# Mutating a nanobody against a Planctomycetaceae phosphatase

A tryptophan on a helix, with isoleucines nearby and a glutamate on an adjacent loop, marks this site on the catalytic domain of a dual specificity phosphatase from Planctomycetaceae. The binder is a nanobody, numbered sequentially rather than by an antibody scheme. All structures and binding outcomes here are computed, not measured.

Target sequence: MRPIIEGLVWVGNARDARSLPQLHHAGIRVVVDLAIDEPAAQLSRDLAYCRFPLMDGAEQSDSMLFLAVATVQECLKGGVPTLVACSGGMSRSPAVVAVAIARWIRD

Starting nanobody: EVQLLESGGGLVQPGGSLRLSCAASGRTSSINVMGWFRQAPGKGREFVATILTKARPAYYGDSVKGRFTISRDNSKNTAYLQMNSLRAEDTAVYYCAALENIFLSPRDPNNFDYWGQGTQVTVSS

In silico complex, binder last:
């Protein structure tokens, strides 16, 4: 996984979302899972796990996308270290993070 | 435009403390990172400490971790650097800097958009 804002928000793939040692080392408290094409992750009970399944490259449910962005925006606002993951970590998660950051710094 | 007004430098004995202040004015809502770099004679600017203006993360150079603490007061658009356990090697001109683009590294002086005039800190017997 790679940091987008060091200490605050990362993007990653489905493997990163399931890597408890890596999540612990980074101090991550929330995992936002966007991967409709992956089964739900099994995480330790001390992490918040928020699943908003988004299709890769296709039209999305407006409500699902809105909720994913709003959730990440609230994590940024609260200073909560968050991983946003999709299957490959290359399209859905960077896009959601970019929109959430843009809304957060304008707020 | 953003302007940075620095204060708090001076002469101090080894083991002593100083507190630097940096007040931002102008279009301060555009600033996402504030902090300090330092420059000793004949050297480049060294990363000291920076802080996000809208979130908790703060970043420290290895040589100052545990001794220096950066903080902010957003109501005054002001950052503070508390420098404890000062050593001779901390002697430098300390420059306040501010960064707009939150996606750039807060550790690289070349990324920073606005700079203060610098304040001398001298640690000497």
């Amino acid at each position: 996984m790679r940091p987008i804002i060091e200490g605050l928000v990362w993007v990653g793939n489905a493997r990163d979302a399931r890597s408890l040692p890596q999540l612990h080392h980074a101090g991550i408290r929330v995992v936002v899972d966007l991967a409709i094409d992956e089964p739900a992750a099994q995480l330790s009970r001390d992490l918040a796990y928020c699943r908003f399944p988004l299709m890769d490259g296709a039209e999305q449910s407006d409500s699902m996308l809105f909720l994913a962005v709003a959730t990440v925006q609230e994590c940024l606002k609260g200073g909560v270290p968050t991983l946003v993951a999709c299957s490959g970590g290359m399209s859905r998660s960077p896009a959601v993070v970019a929109v959430a950051i843009a809304r957060w710094i304008r707020d | 435009e953003v302007q940075l007004l620095e204060s708090g430098g001076g002469l101090v004995q080894p083991g002593g403390s100083l507190r630097l202040s940096c007040a931002a004015s102008g279009r301060t809502s555009s600033i996402n990172v504030m902090g300090w770099f330092r420059q000793a004679p004949g050297k480049g600017r060294e990363f000291v400490a920076t802080i996000l203006t809208k979130a908790r993360p703060a970043y420290y150079g290895d040589s100052v971790k545990g001794r220096f603490t950066i903080s902010r007061d957003n109501s005054k658009n002001t950052a503070y650097l508390q420098m404890n356990s000062l050593r001779a090697e901390d002697t430098a001109v300390y420059y306040c800097a501010a960064l707009e683009n939150i996606f750039l590294s807060p550790r690289d002086p070349n990324n920073f958009d606005y700079w203060g005039q610098g304040t001398q800190v001298t640690v000497s017997s």

Each step mutates the baseline, the best design so far, and is compared with it. Mutated residues always belong to the nanobody.

## Step 1: Asn32→Arg

Asn32, in CDR1, only grazes the target's Ile105. What does a long, charged side chain do here?

Prediction: The variant is expected to be a much weaker binder, and no reliable complex emerges. Arginine's charge may be hard to accommodate beside a nonpolar isoleucine. The baseline stands.

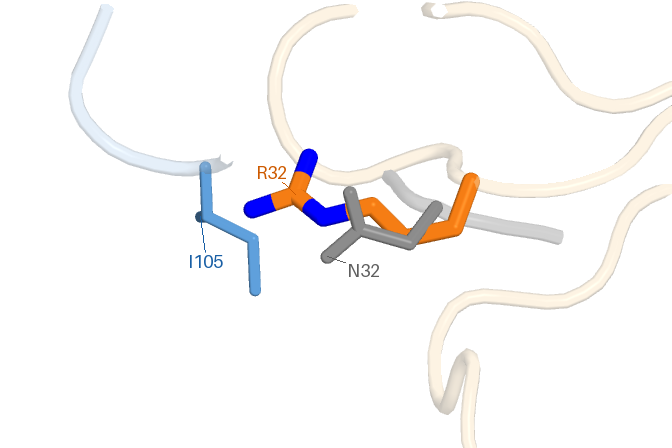
Asn32→Arg beside Ile105, with the old side chain gray, the new one orange and target residues blue. These views use one predicted model apiece and draw its polar contacts as dashes; the description keeps to bonds found in a majority of the models.

## Step 2: Arg107→Ser

Arg107, in CDR3, forms a salt bridge with the target's loop residue Glu6. How does serine compare?

Prediction: A much weaker binder is expected, with its placement uncertain. Serine is short and neutral, so the lost charge pairing is the likely cause. Arg107 stays.

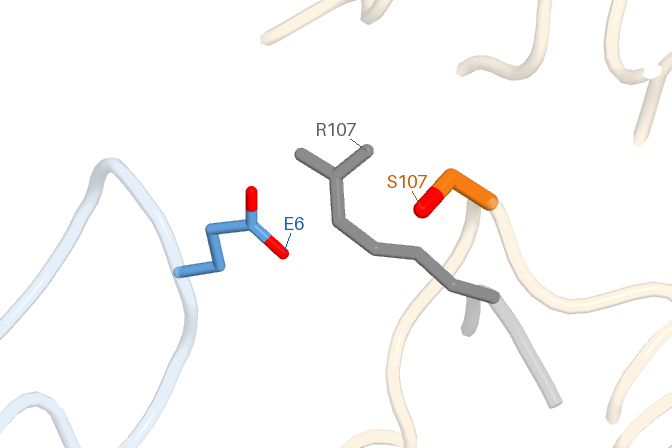
Arg107→Ser near the target's Glu6.

## Step 3: Ala55→Ser

Ala55, in CDR2, rests against the target's Trp104. What follows from adding a hydroxyl group?

Prediction: This design is expected to be a stronger binder and becomes the baseline. Ser55 still touches Trp104 and now hydrogen-bonds to the target backbone at Leu76 and Gly79. The nanobody's Lys54 gains a hydrogen bond from its backbone to Trp104, while its Arg56 and Pro57 meet the target's Gly79 and Leu8, respectively. A small polar group probably helps seat CDR2 by engaging backbone atoms at the end of a target helix.

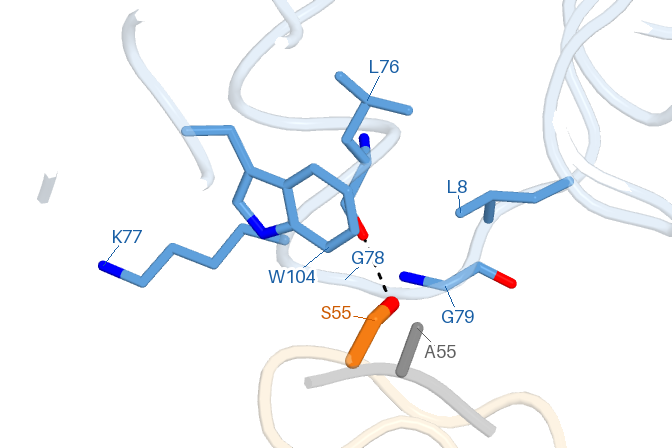
Ala55→Ser among the target's Leu76, Gly79 and Trp104.

## Step 4: Arg56→Pro

Arg56, in CDR2, lies against the target's Gly78 and Gly79. How does proline fare there?

Prediction: Proline is expected to make a stronger binder, and it is carried forward. It covers the same glycines, while neighbouring Pro57 shifts from the target's Leu8 to Gly79. Glycines offer no side chain for arginine to pair with, and a compact ring may fit them while stiffening CDR2.

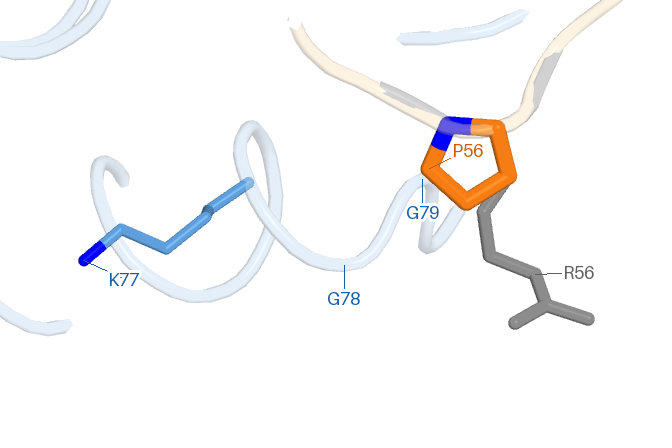
Arg56→Pro against the target's Gly78 and Gly79.

## Step 5: Leu52→Met + Lys54→Val + Arg107→Pro

Leu52, in CDR2, brushes the target's Leu8 and Trp104. Lys54 lies along the target's Trp104 and Ile105, its backbone hydrogen-bonded to the tryptophan, and Arg107 pairs with Glu6. What happens when all three change?

Prediction: The combination is expected to be a much weaker binder, lacks a dependable pose and is dropped. Losing the salt bridge could suffice, given step 2, but the effects of methionine and valine cannot be separated out.

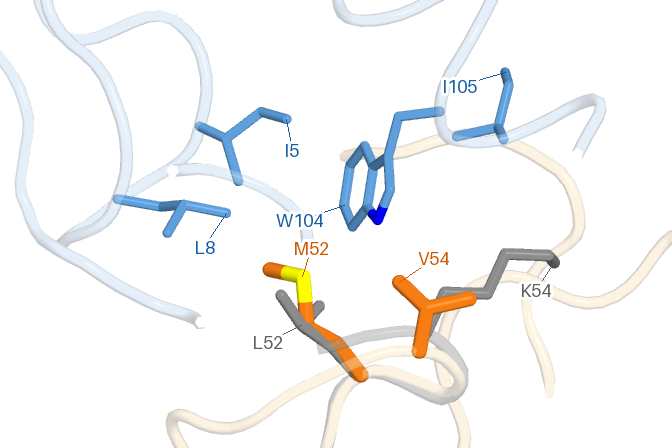
Leu52→Met and Lys54→Val, overlaid on the baseline pose near the target's Leu8, Trp104 and Ile105.

## Step 6: Arg107→Ser

With Ser55 and Pro56 in place, Arg107 both leans on the target's Glu6 and pairs with its charge. What does serine do in this setting?

Prediction: Again the variant is expected to be a much weaker binder, with no settled position. The CDR2 gains apparently cannot replace the salt bridge, and the baseline keeps its arginine.

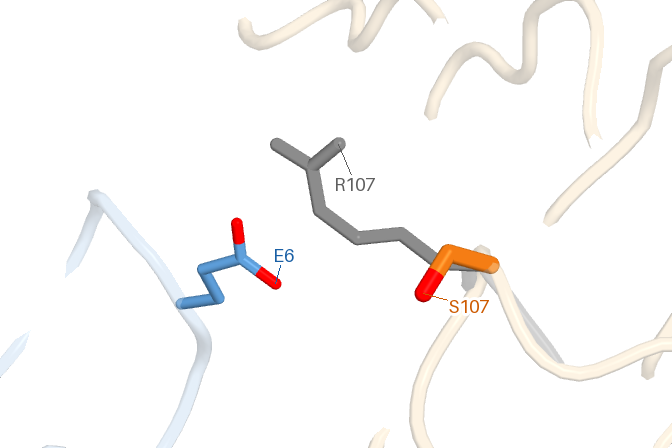
Arg107→Ser, overlaid on the baseline pose beside the target's Glu6.

## Step 7: Tyr59→Glu + Ile102→Leu + Phe103→Lys

Tyr59, in CDR2, touches the target's Glu6 and hydrogen-bonds to its backbone. In CDR3, Ile102 contacts the target's Ile5 and Trp104, and Phe103 contacts its Ile4 and Ile101. What comes of two new charges and an isomer swap?

Prediction: Together they are expected to give a much weaker binder, which cannot be placed reliably and is set aside. Glu59 might repel the target's glutamate, and Lys103 would bring charge onto a hydrophobic patch, though neither is tested alone.

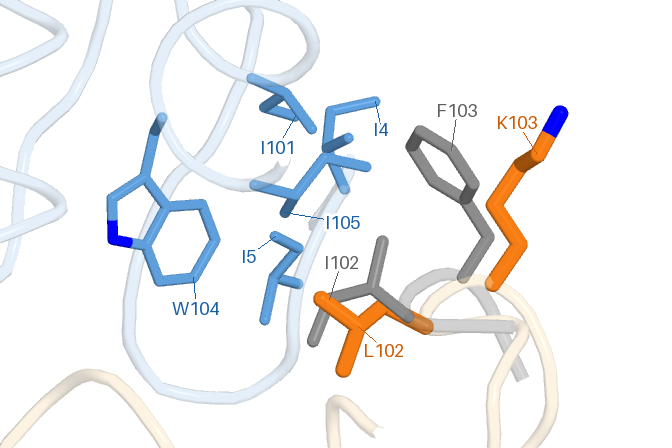
Ile102→Leu and Phe103→Lys, overlaid on the baseline pose near the target's Ile4, Ile5, Ile101 and Trp104.

## Step 8: Arg107→Gly

Arg107 still holds its salt bridge to the target's Glu6. What if the side chain is removed altogether?

Prediction: With glycine, the nanobody is expected to be a much weaker binder, and its docking is unresolved. Glycine may loosen CDR3, but the missing charge and reach would explain serine's result too. The baseline is unchanged.

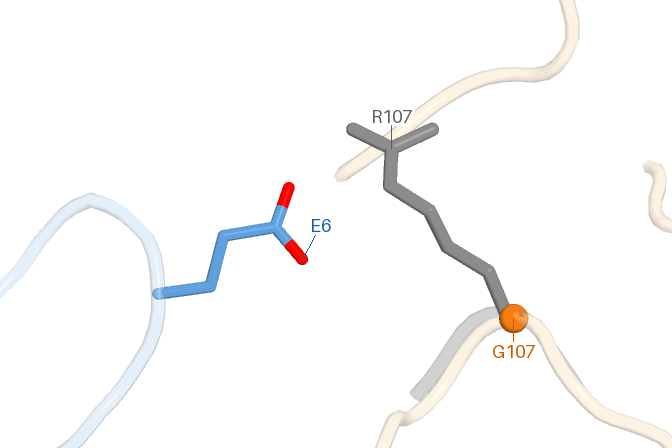
Arg107→Gly, overlaid on the baseline pose next to the target's Glu6.

## Step 9: Pro106→Arg

Pro106, in CDR3, makes only glancing contact with the target's Glu6. What is the effect of another arginine near this acid?

Prediction: The result is expected to be a weaker binder, so Pro106 stays. Arg106 lies against Glu6 and forms backbone-mediated hydrogen bonds with it, but no salt bridge. The nanobody's Ser105 also bonds to Glu6, and its Phe103 reaches the target's Ile5. In CDR2, however, Ser55 gives up the target's Gly79 and Trp104 while gaining Lys77, and Pro56 leaves Gly79. These shifts, or the loss of proline's rigidity, may outweigh the added contacts.

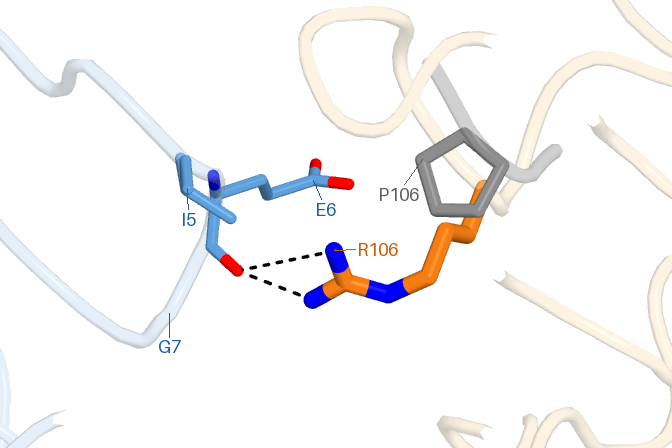
Pro106→Arg beside the target's Ile5, Glu6 and Gly7.

## Step 10: Asn32→Leu + Leu52→Val + Pro57→Lys

Asn32 skims the target's Ile105, Leu52 skims its Leu8 and Trp104, and Pro57 sits against its Gly79. How does the nanobody respond to replacing all three?

Prediction: This variant is expected to be a stronger binder, and all three mutations enter the baseline. Leu32 now nestles against the target's Ile105, Val52 against Trp104, and Lys57 along Gly7 and Leu8. The nanobody's Lys54 adds a hydrogen bond to the backbone of the target's Asp107, and Phe103 gains the target's Ile5. Ser55 trades its hydrogen bonds and Trp104 contact for contact with the target's Lys77. Closer nonpolar packing plausibly explains the gain, but no single mutation can take the credit.

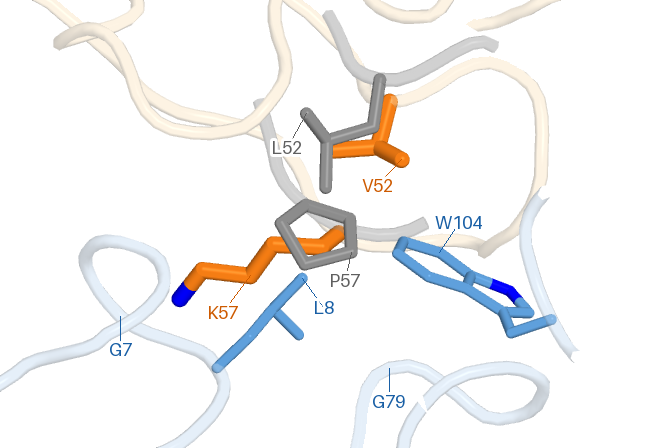
Leu52→Val and Pro57→Lys near the target's Gly7, Leu8, Gly79 and Trp104.

## Step 11: Ser55→Gln

Ser55 now rests on the target's Lys77. How does a longer polar side chain compare?

Prediction: Glutamine is expected to yield a much weaker binder and is not kept. It touches the target's Leu8 and Gly79 as well as Lys77. Yet the nanobody's Lys54 loses its hydrogen bond to Trp104, Pro56 loses Gly78, and Phe103 loses Ile5. A position that accepts alanine and serine may be too tight for glutamine, which would push its neighbours off the target.

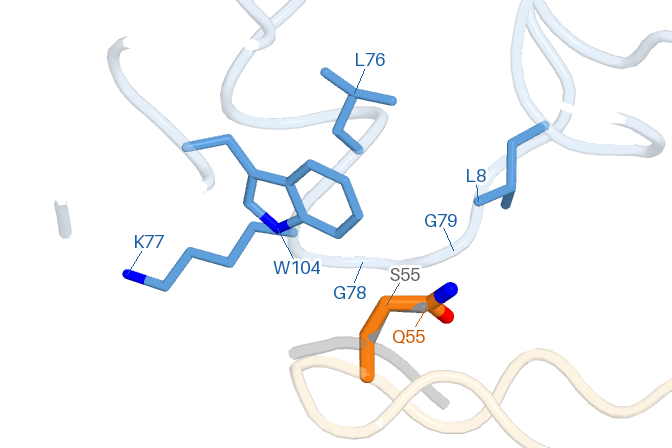
Ser55→Gln among the target's Leu8, Lys77, Gly79 and Trp104.

## Step 12: Val52→Gly

Val52 presses against the target's Trp104. What does glycine do in its place?

Prediction: The expectation is a much weaker binder, without a trustworthy pose. Unlike leucine or valine, glycine offers no nonpolar side chain to the tryptophan, and it may also destabilize CDR2. Val52 remains.

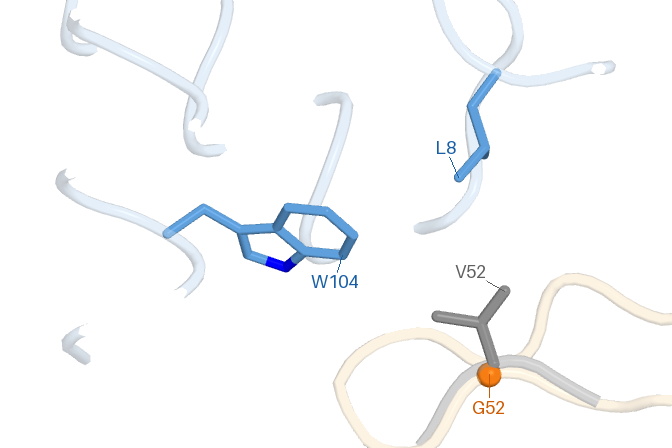
Val52→Gly, overlaid on the baseline pose near the target's Leu8 and Trp104.

## Step 13: Pro56→Arg + Ile102→Ser + Ser105→Arg

Pro56 covers the target's Gly78 and Gly79, Ile102 spans its Ile5 and Trp104, and the nanobody's Ser105 hydrogen-bonds to its Glu6. What do these more polar replacements bring?

Prediction: They are expected to make a much weaker binder, whose position is uncertain, and none is kept. Arg56 was compatible with a complex earlier, so suspicion falls more on stripping hydrophobic surface from position 102 or crowding position 105.

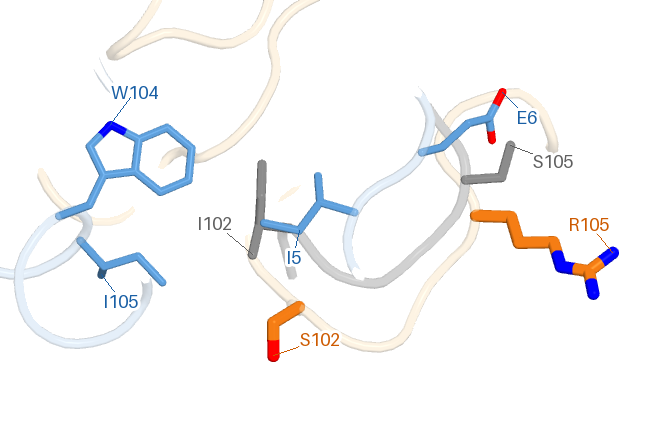
Ile102→Ser and Ser105→Arg, overlaid on the baseline pose near the target's Ile5, Glu6 and Trp104.

## Step 14: Pro56→Gln + Lys57→His + Arg107→Tyr

Pro56 and Lys57 line the target's Gly78, Gly79, Gly7 and Leu8, while Arg107 pairs with Glu6. How do glutamine, histidine and tyrosine perform?

Prediction: No convincing complex forms for this design, which is expected to be a much weaker binder and is discarded. Tyrosine has length but no positive charge, so the salt bridge is again a likely factor. The CDR2 mutations cannot be judged separately.

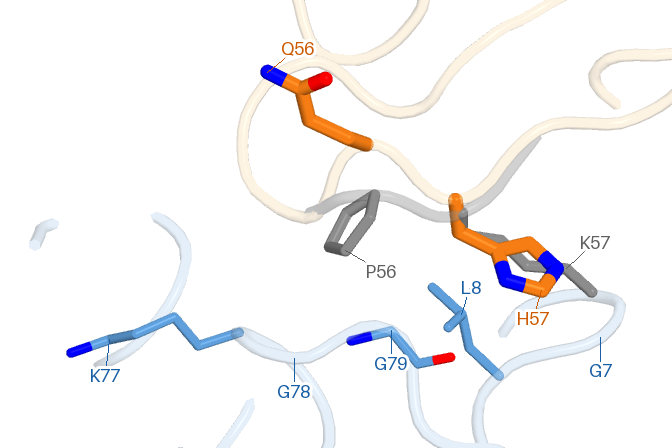
Pro56→Gln and Lys57→His, overlaid on the baseline pose near the target's Gly7, Leu8, Gly78 and Gly79.

## Step 15: Leu32→Arg + Pro106→Leu + Arg107→Gln

Leu32 contacts the target's Ile105, while Pro106 and Arg107 both meet its Glu6. What happens when the positive charge moves from CDR3 to CDR1 and proline becomes leucine?

Prediction: A much weaker binder is expected, with no clear docking, so the baseline holds. Arginine at position 32 and a neutral residue at 107 have each been harmful alone, and either could be responsible. Leu106's share is unknown.

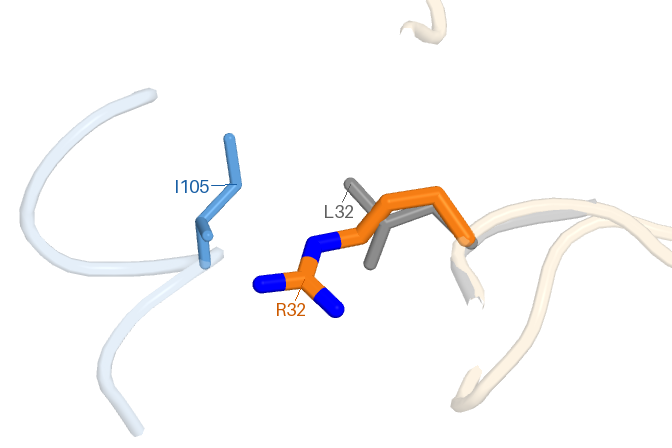
Leu32→Arg, overlaid on the baseline pose beside the target's Ile105.

## Step 16: Tyr59→Arg

Tyr59 lies against the target's Glu6 and hydrogen-bonds to its backbone. How does a positive side chain compare?

Prediction: Despite the complementary charge, the variant is expected to be a much weaker binder, and its pose is unreliable. Tyrosine's flat ring and positioned hydroxyl probably matter more here than charge. Tyr59 is retained.

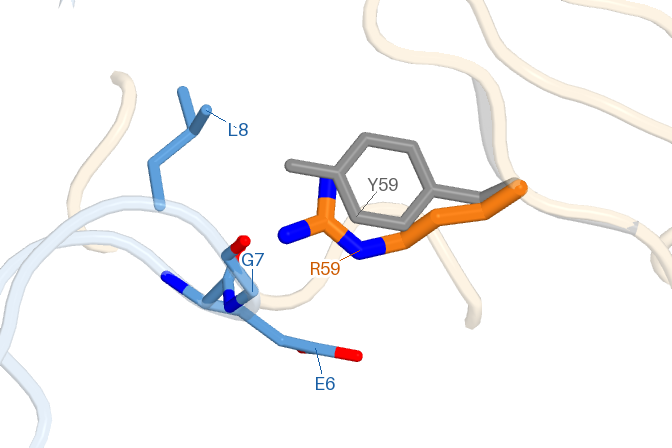
Tyr59→Arg, overlaid on the baseline pose near the target's Glu6, Gly7 and Leu8.

## Step 17: Val52→Thr + Ile102→Val + Ser105→Pro

Val52 and Ile102 both touch the target's Trp104, Ile102 also meets Ile5, and the nanobody's Ser105 bonds to Glu6. What do these small changes in size amount to?

Prediction: The design is expected to be a much weaker binder, has no well-defined placement and is dropped. Threonine adds polarity beside the tryptophan, valine shortens a hydrophobic contact, and proline removes a hydrogen-bond donor. Any of these could contribute.

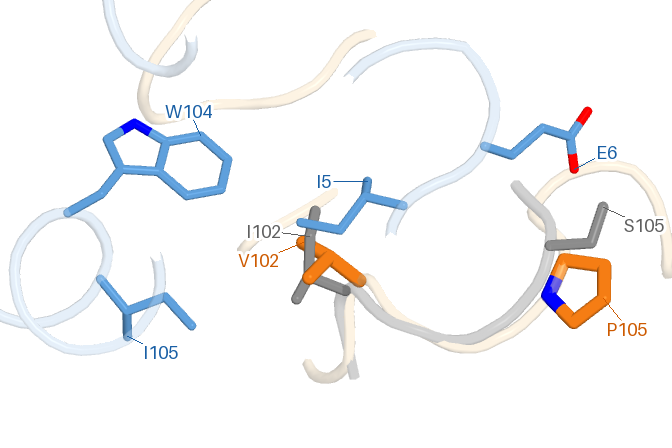
Ile102→Val and Ser105→Pro, overlaid on the baseline pose near the target's Ile5, Glu6 and Trp104.

## The resulting design

The best design comes from step 10 and carries Asn32→Leu + Leu52→Val + Ala55→Ser + Arg56→Pro + Pro57→Lys. It is expected to be a much stronger binder than the starting nanobody, and its interface is modelled with confidence.

Final sequence: EVQLLESGGGLVQPGGSLRLSCAASGRTSSILVMGWFRQAPGKGREFVATIVTKSPKAYYGDSVKGRFTISRDNSKNTAYLQMNSLRAEDTAVYYCAALENIFLSPRDPNNFDYWGQGTQVTVSS

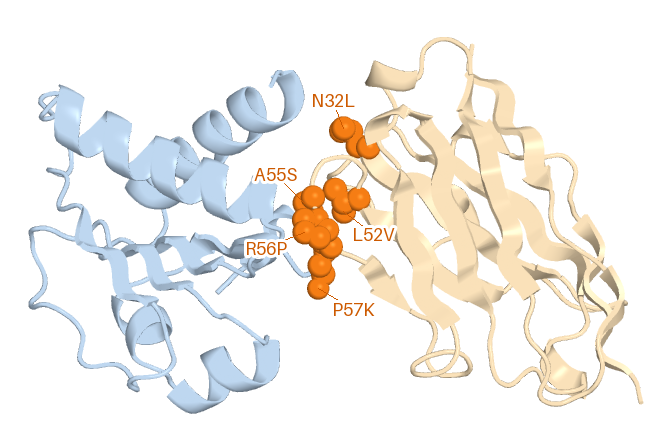
The whole final complex, with the target pale blue, the nanobody pale orange and side chains that differ from the start as orange spheres.

## What this target wants from a binder

At the target's Glu6, the predictions favor a salt bridge from the nanobody's Arg107, supported by Tyr59, Ser105 and Pro106. Arginine at 59 or 106 is disfavored, so placement appears to matter as much as charge.

Over the target's Trp104 and surrounding isoleucines, they favor nonpolar contact from the nanobody's Leu32, Val52, Ile102 and Phe103, with Lys54 lying alongside and supplying hydrogen bonds. Near the target's Lys77, Gly78 and Gly79, they favor compact residues, Ser55 and Pro56, while Lys57 reaches the target's Gly7 and Leu8. Positions 54, 57, 102, 103 and 105 change only in combinations, so their preferences are less certain.

The predictions argue against removing Arg107 or Tyr59, placing arginine at position 32, emptying position 52, or putting a side chain as long as glutamine at position 55.